# Antibody mutations at a helical face of a Pseudomonas monooxygenase

An aspartate on a helix of the target, an antibiotic biosynthesis monooxygenase from Pseudomonas, sat ringed by residues from one loop of the starting antibody Fv. All structures here, and the direction of every change in binding, were computed predictions that no experiment checked.

Target sequence: MTSFEEFRATSHELLKELDAATIKMMMLVSAKEVSGPFWEDAAQRHHDAVDAWHSFLNIPTDFAANSPLP

Starting design: VH: EVQLVESGGGLVQPGGSLRLSCAASGFTFSSYSMNWVRQAPGKGLEWVSWIRGSGITIYYADSVKGRFTISRDNAKNSLSLQMNSLRDEDTAVYYCARGGGRTSFGVMDVWGQGTTVTVSS VL: DIQMTQSPSSVSASVGDRVTITCRASQGIFGRLAWYQQKPGKAPKFLIYAYGIRASGVPSRFSGSGSGTDFTLTISSLQPEDFATYYCLQIYSKPYTFGGGTKVEIK

Predicted structure:
């Protein structure tokens, strides 16, 4: 896998998880389940996805130690 | 200082049951996923189970599914592993390990000292 | 499940030597790999995440690199305290899986 292919694939997986986590929270909002352990689980999933995406965006130069990014 | 202390290990016969506990201190326990990892004598590390901070989302290694139950009590800062239908191959040192939190990358960055489980006929 | 193939299984080296340990994942793991050090009778210690993010207090002689499925831990100048067993771990998807380990011994 080329380093650009790796970057694109990683971006896609992280954004796909962020989208899924957002959808889960929105489903809980629609069902008026915005507290309790199921809500807390969905919220923690969403925070994890945001953190993963943010960390990925702040690591491109560290990836570039072995990967030529555009 | 972040600490994890396992307890509950011991000697048990095949088919028996044992409950491991892990006491956490020095961090906001409910904000972190937690793991159990084991190591058989003279062997490598094997991941066993993971639980999200909320206690709702849980995963197991195939080798323990249906026999082991991970749980957490966030009010008591306690992680547990209920082990049923124990087999000889479950003999290992069992570690609890803190997983991903708000700013971590999901790595297991803090580990307990381990507790030894011996399953022997 | 993602298999992690770690090599070599052991290496005999002298203080000051450069040591290289590799892990290969059975599929892409997008840099979600961690390296651990374990001394006999002790719990594993987190060293490096991904391509080179060192844990607090880990000396700069430890470095990580890799891409796609192939990952490398390098100790640039082996010290007496570095004799231990090293493991890689993929944390991309559950079940999480460790490599088989690499024992680094004094020659």

Binder residues carry H: or L: for the heavy or light chain, and target residues have no prefix. Numbering is sequential along each chain.

That aspartate, Asp41, formed a salt bridge with H:Arg52 and hydrogen bonds with H:Ser54 and H:Thr57, all in CDR-H2. Elsewhere, H:Phe105 of CDR-H3 lay against Ser55, and L:Phe30 of CDR-L1 against Ala9 and Thr10. Each design was made from, and compared with, the best so far, called the reference.

## Design 1: H:F105L + L:Y51R

As a variant of the starting design, H:F105L + L:Y51R was a weaker predicted binder. Leucine removed the ring resting on Ser55, while arginine added charge at a CDR-L2 position without a stable contact. The variant could not be placed reliably, so the cause remained open.

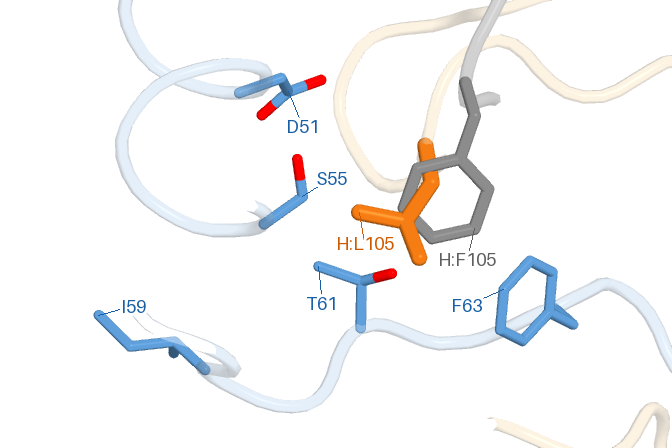
H:F105L near Ser55 and Ile59, with the old side chain gray, the new one orange and target residues blue. Here and below, any dashes link polar atoms that lie close in one sampled model; the discussion ignores those that don't recur across predictions.

## Design 2: L:F30Y + L:Y92R

The short version for L:F30Y + L:Y92R: likely no change in predicted binding, so the reference stayed. Tyrosine preserved the ring that had met Ala9 and Thr10. In CDR-L3, L:Tyr92 had grazed Glu13, which arginine might attract, but the model was too uncertain to show such a pairing.

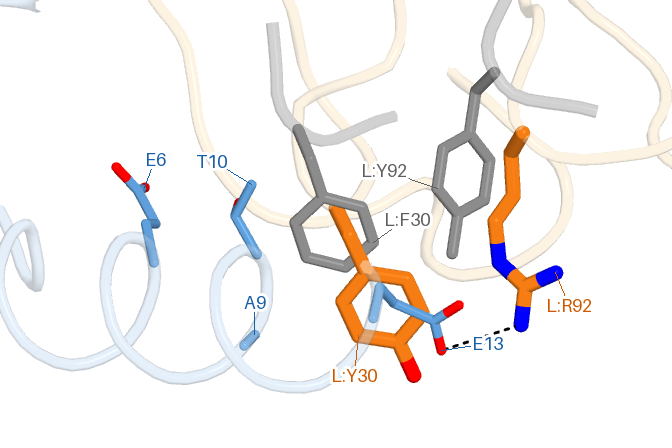
L:F30Y + L:Y92R with Ala9, Thr10 and Glu13.

## Design 3: H:I56P + L:I53L

Summary for H:I56P + L:I53L: a predicted setback. H:Ile56 had nestled against Pro37, Phe38 and Asp41, whereas L:Ile53 had no consistent partner. Proline may have reduced that packing or bent CDR-H2, though no dependable structure emerged.

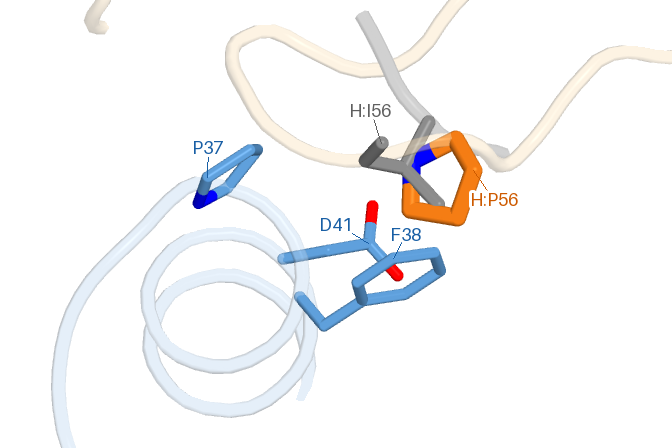
H:I56P laid onto the reference pose, beside Pro37, Phe38 and Asp41.

## Design 4: H:T103N + L:Y51I

With H:T103N + L:Y51I, recognition of the target was predicted to improve greatly, and this became the reference. H:Thr103 had only brushed Asp51, while H:Asn103 made a backbone hydrogen bond to it. Neither residue at L:51 engaged the target steadily.

Elsewhere, H:Phe105 reached Ala52, and Glu13 gained packing from L:Phe30 and a hydrogen bond from L:Tyr92, although H:Arg52 lost its salt bridge to Asp48. The benefit may have come from this wider resettling, and neither mutation could be credited alone.

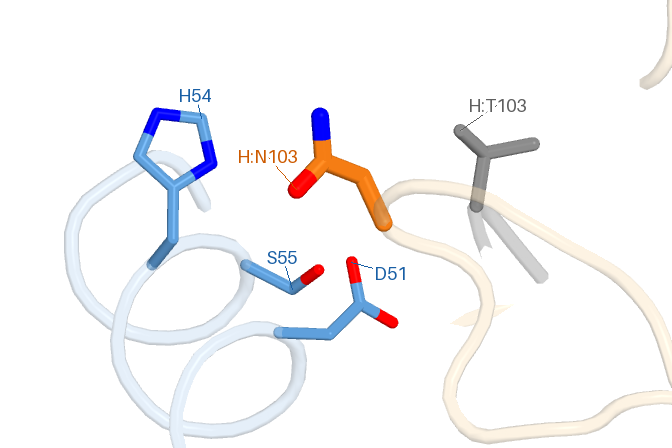
H:T103N with Asp51, His54 and Ser55.

## Design 5: H:R102Y + H:N103L

For H:R102Y + H:N103L, the computed binding verdict was unfavorable. Tyrosine settled against His47 and Asp51, where arginine had merely skimmed Asp51, but leucine lost the backbone hydrogen bond at H:103. The added packing apparently did not repay the loss of charge and polarity beside an acidic residue.

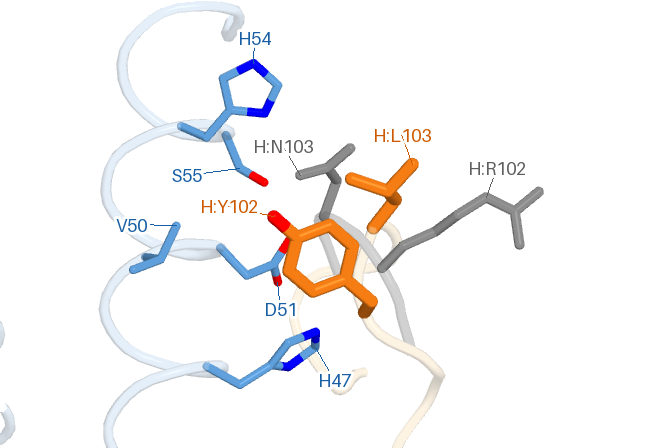
H:R102Y + H:N103L with His47, Asp51 and His54.

## Design 6: L:I29Y + L:R32F

As a variant of the reference, L:I29Y + L:R32F was a stronger predicted binder, and both mutations were carried forward. L:Arg32 had hardly reached Leu14 and Ala52, whereas phenylalanine fitted against Thr10, Leu14 and Phe56, a largely nonpolar patch that plausibly suited a ring better than a charge. L:Tyr29 added light contact with Glu6 and Thr10.

The binder shifted, restoring the bridge from H:Arg52 to Asp48. L:Phe30 left Ala9 for Phe7 and gained a backbone hydrogen bond to Thr10, while H:Asn103 lost its bond to Asp51 and H:Phe105 left Ala52.

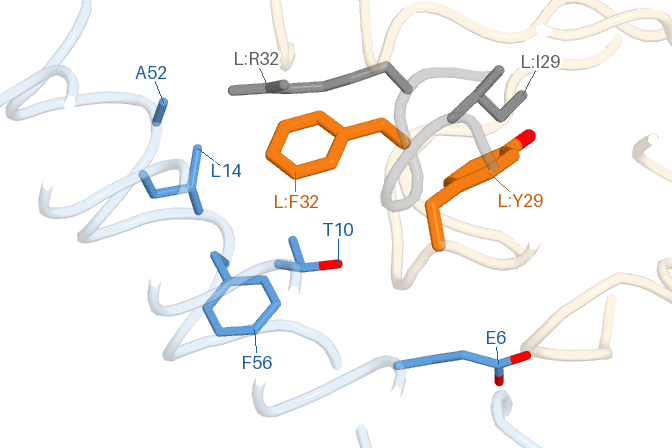
L:I29Y + L:R32F with Glu6, Thr10, Leu14 and Phe56.

## Design 7: H:G53F + H:R102I

The short version for H:G53F + H:R102I: likely much worse binding, by prediction. H:Gly53 had made a backbone hydrogen bond to Gln44, and a bulky ring may have crowded that turn. Isoleucine also removed a positive charge near Asp51. Without a trustworthy structure, both explanations remained inferences.

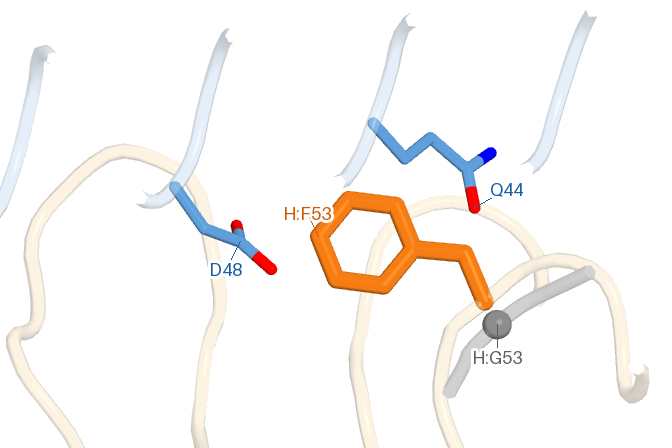
H:G53F with Gln44 and Asp48.

## Design 8: H:N103P + H:S104F

Summary for H:N103P + H:S104F: a predicted improvement, adopted as the reference. Neither old residue had a lasting contact by this stage. H:Pro103 made a backbone hydrogen bond to Ser55, which H:Phe104 touched lightly, and H:Phe105 moved its packing from Ser55 to Asp48, Asp51 and Ala52. Proline restricts the backbone, so the pair may have worked by shaping CDR-H3 and repositioning its neighbors.

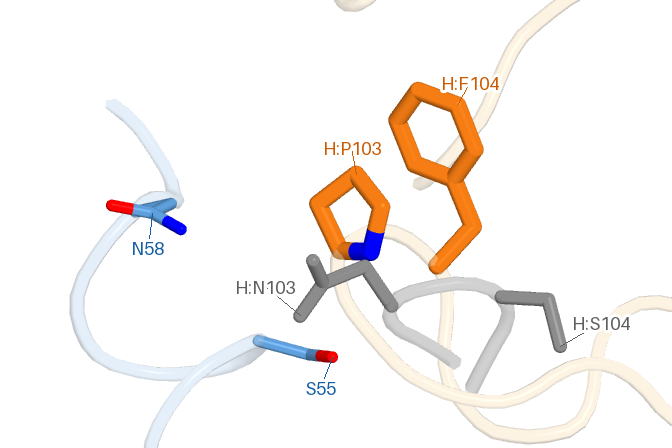
H:N103P + H:S104F with Ser55 and Asn58.

## Design 9: H:R102N + L:Y92I

With H:R102N + L:Y92I, recognition was predicted to deteriorate sharply. In the new reference, H:Arg102 lay against His54 and formed a salt bridge with Asp51. Asparagine offered Asp51 a hydrogen bond but no charge, and L:Ile92 lost the tyrosine's contact with Thr10. The binder also shifted, parting H:Arg52 from Asp48, so weaker charge pairing was a plausible cause.

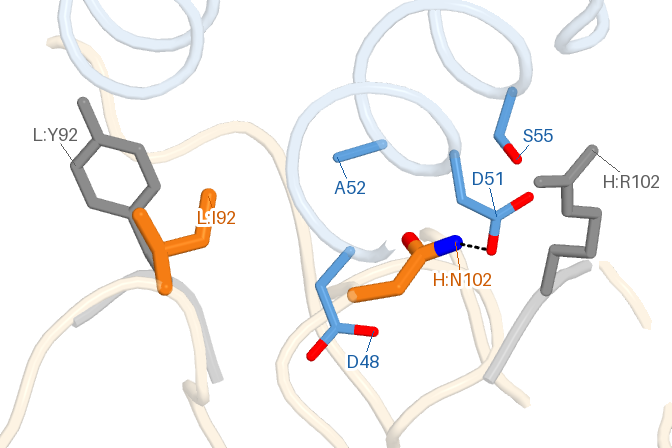
H:R102N + L:Y92I, the old binder laid onto the new pose, with Asp48, Asp51 and Ala52.

## Design 10: H:R52M + H:F105L

For H:R52M + H:F105L, the computed binding verdict was strongly unfavorable. Neutral methionine could not replace the salt bridges to Asp41 and Asp48, and leucine offered less surface than the ring spanning Asp48, Asp51 and Ala52. Either loss could have mattered, and the variant's placement was uncertain.

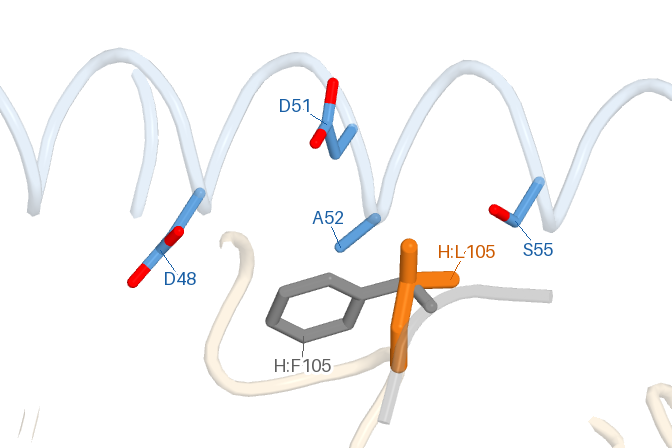
H:F105L laid onto the reference pose, with Asp48, Asp51, Ala52 and Ser55.

## Design 11: H:S54E + H:P103G

As a variant of the reference, H:S54E + H:P103G was a far weaker predicted binder. H:Ser54 had sat against Glu40 and hydrogen-bonded to Asp41, where a glutamate would probably be repelled. Glycine may also have loosened the loop at Ser55. No reliable complex was available to check either idea.

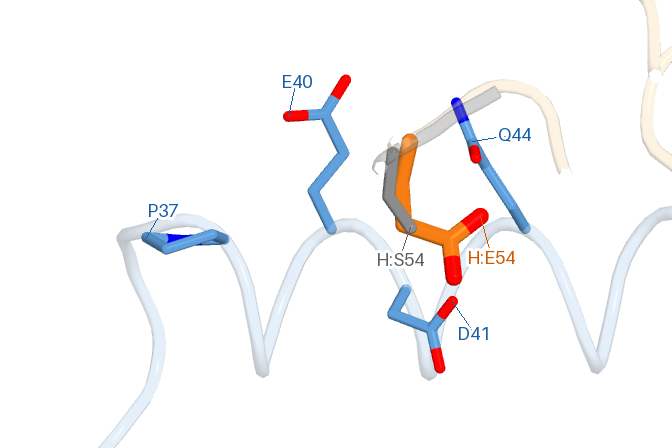
H:S54E laid onto the reference pose, with Glu40, Asp41 and Gln44.

## Design 12: H:I56L + L:Y49E

The short version for H:I56L + L:Y49E: likely much worse binding in the model. Leucine still met Pro37, Phe38 and Asp41, and framework position L:49 had no firm contact before or after. However, H:Thr57 lost its backbone hydrogen bond to Asp41, and H:Phe105 left Asp51. These modest changes did not fully explain so large a drop.

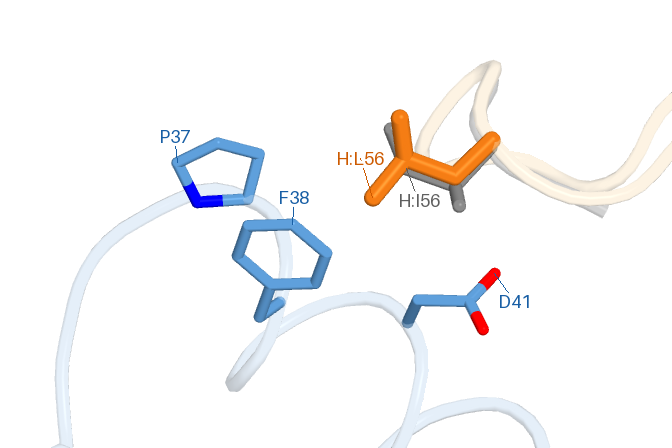
H:I56L with Pro37, Phe38 and Asp41.

## Design 13: L:F30Y + L:I53N

Summary for L:F30Y + L:I53N: a predicted setback. L:Phe30 by now lay among Glu6, Phe7, Phe56, Ile59 and Phe63. Tyrosine gained Thr61 but lost Glu6 and Phe63, while asparagine reduced the packing of L:Ile53 against Pro60 to a glancing touch. Added polarity may have suited these surfaces poorly, although L:F30Y had been part of a neutral pair in Design 2, in different surroundings.

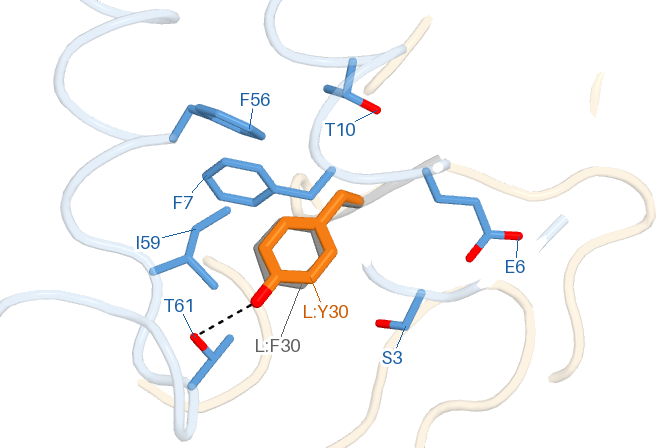
L:F30Y with Phe7, Phe56, Ile59 and Thr61.

## Design 14: L:Y29R + L:Y49L

With L:Y29R + L:Y49L, recognition was predicted to deteriorate. Arginine exchanged faint contacts with Glu6 and Thr10 for a salt bridge to Glu13, and L:49 remained unengaged. But the binder moved: H:Arg52 lost Asp48 and approached the like-charged Arg45, while H:Phe105 left Asp48 and Asp51 for Leu14. The local gain seemed to be outweighed across the interface.

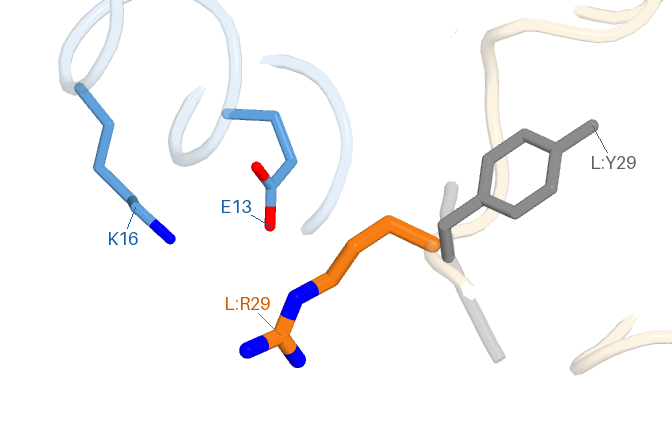
L:Y29R, the old binder laid onto the new pose, with Glu13 and Lys16.

## Design 15: H:I56Q + L:G28K

For H:I56Q + L:G28K, the computed binding verdict was strongly unfavorable. Glutamine put a polar amide where isoleucine had covered Pro37 and Phe38, probably a poor match. Lysine replaced a glycine just within reach of Glu6, but the new contacts could not be modelled with confidence.

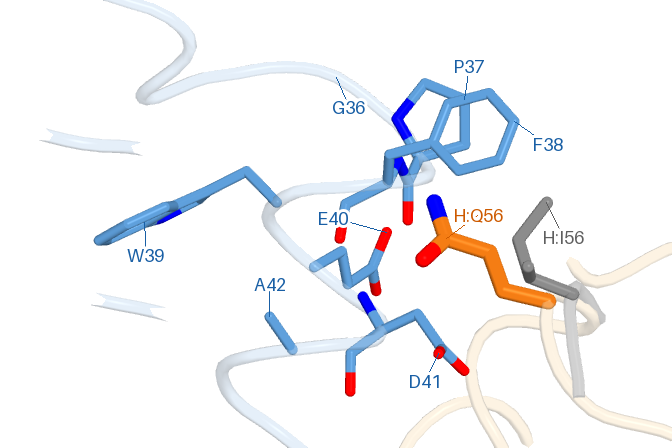
H:I56Q laid onto the reference pose, with Pro37, Phe38 and Asp41.

## Design 16: H:R52K + L:F30M

As a variant of the reference, H:R52K + L:F30M was a far weaker predicted binder. Lysine kept the charge but lacked the broad guanidinium group that had spanned Asp41 and Asp48. Methionine removed the ring beside Phe7, Phe56 and Phe63. Shape may have mattered at either site, though the complex was poorly defined.

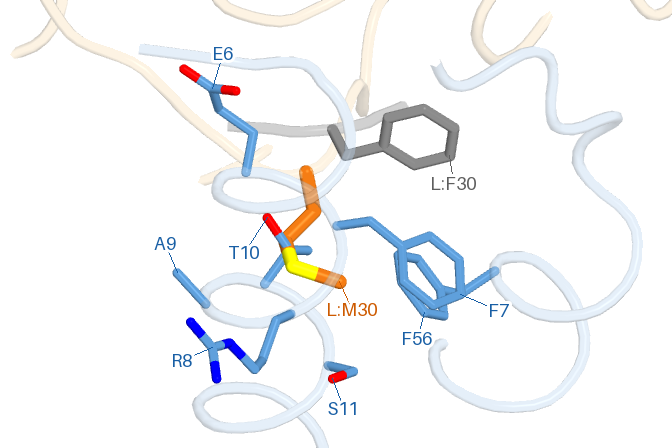
L:F30M laid onto the reference pose, with Phe7, Thr10 and Phe56.

## Design 17: H:R52K + H:I56H

The short version for H:R52K + H:I56H: predicted binding was likely much worse. Both original residues had contacted Asp41, and histidine was also a more polar partner for Pro37 and Phe38. The hold of CDR-H2 may have suffered, but no convincing arrangement emerged to show how.

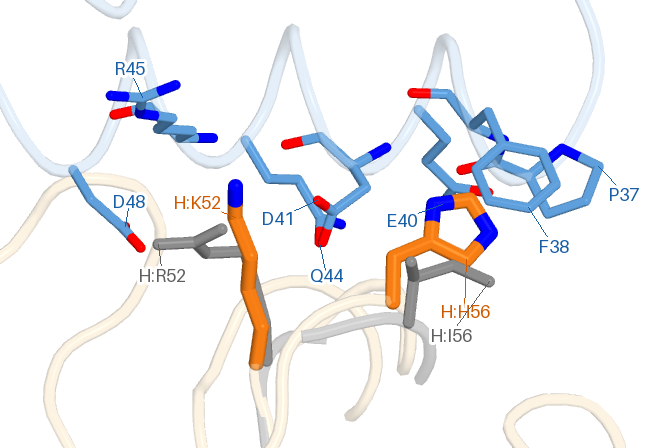
H:R52K + H:I56H laid onto the reference pose, with Phe38, Asp41 and Asp48.

## Design 18: H:S54T + L:F30M

Summary for H:S54T + L:F30M: a large predicted setback. Threonine kept the serine's hydrogen bonds and added packing against Gln44, but H:Thr57 lost its backbone bond to Asp41, as in Design 12. Methionine traded Ile59 for Thr61. The extra methyl group or the missing ring may have spoiled the fit, although most contacts survived and the size of the loss was unexplained.

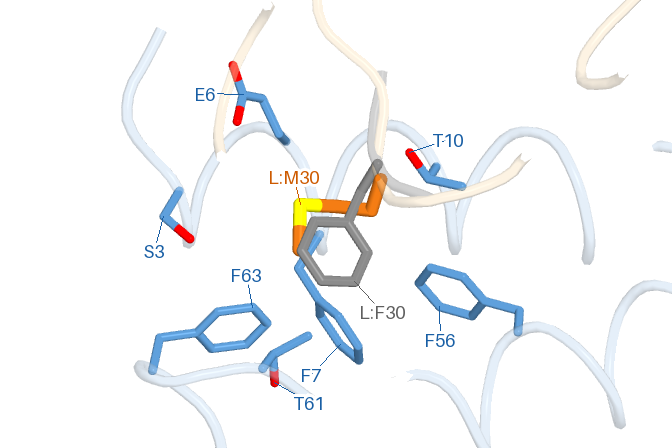
L:F30M with Phe7, Phe56, Thr61 and Phe63.

## The best design

Design 8 ranked highest, with predicted binding far better than the start and a confidently modelled interface. It carried H:T103P (by way of asparagine) + H:S104F + L:I29Y + L:R32F + L:Y51I.

Final design: VH: EVQLVESGGGLVQPGGSLRLSCAASGFTFSSYSMNWVRQAPGKGLEWVSWIRGSGITIYYADSVKGRFTISRDNAKNSLSLQMNSLRDEDTAVYYCARGGGRPFFGVMDVWGQGTTVTVSS VL: DIQMTQSPSSVSASVGDRVTITCRASQGYFGFLAWYQQKPGKAPKFLIYAIGIRASGVPSRFSGSGSGTDFTLTISSLQPEDFATYYCLQIYSKPYTFGGGTKVEIK

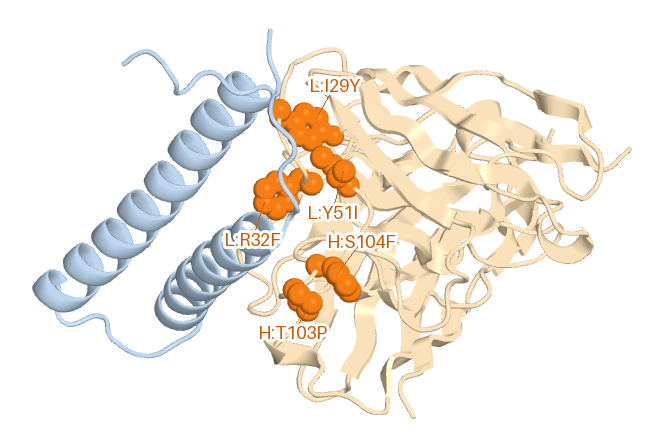
The whole final complex, with the target pale blue, the binder pale orange and side chains that differ from the start as orange spheres.

## What this target wants from a binder

Because mutations came in pairs, preferences at single positions remained inferences. Along the acidic helix, the predictions favored arginine at H:52 for Asp41 and Asp48, and at H:102 for Asp51. Around Asp41 and Gln44 they favored a compact CDR-H2, with glycine at H:53, serine at H:54 and the hydrogen bonds of H:Thr57 intact. Isoleucine suited H:56 beside Pro37 and Phe38, and every design replacing it fared worse, even with leucine.

The predictions also favored phenylalanine at L:30 and L:32 for the nonpolar surface around Phe7, Leu14 and Phe56, and at H:105 beside Ala52, supported by proline at H:103 and phenylalanine at H:104. L:Ile53 and L:Tyr92 added packing against Pro60 and Thr10, respectively.

They argued against bulk or negative charge in the CDR-H2 turn, lysine as a substitute for H:Arg52, and flexible aliphatic chains in place of the contacting rings. A new salt bridge was not favored when established contacts were lost along with it.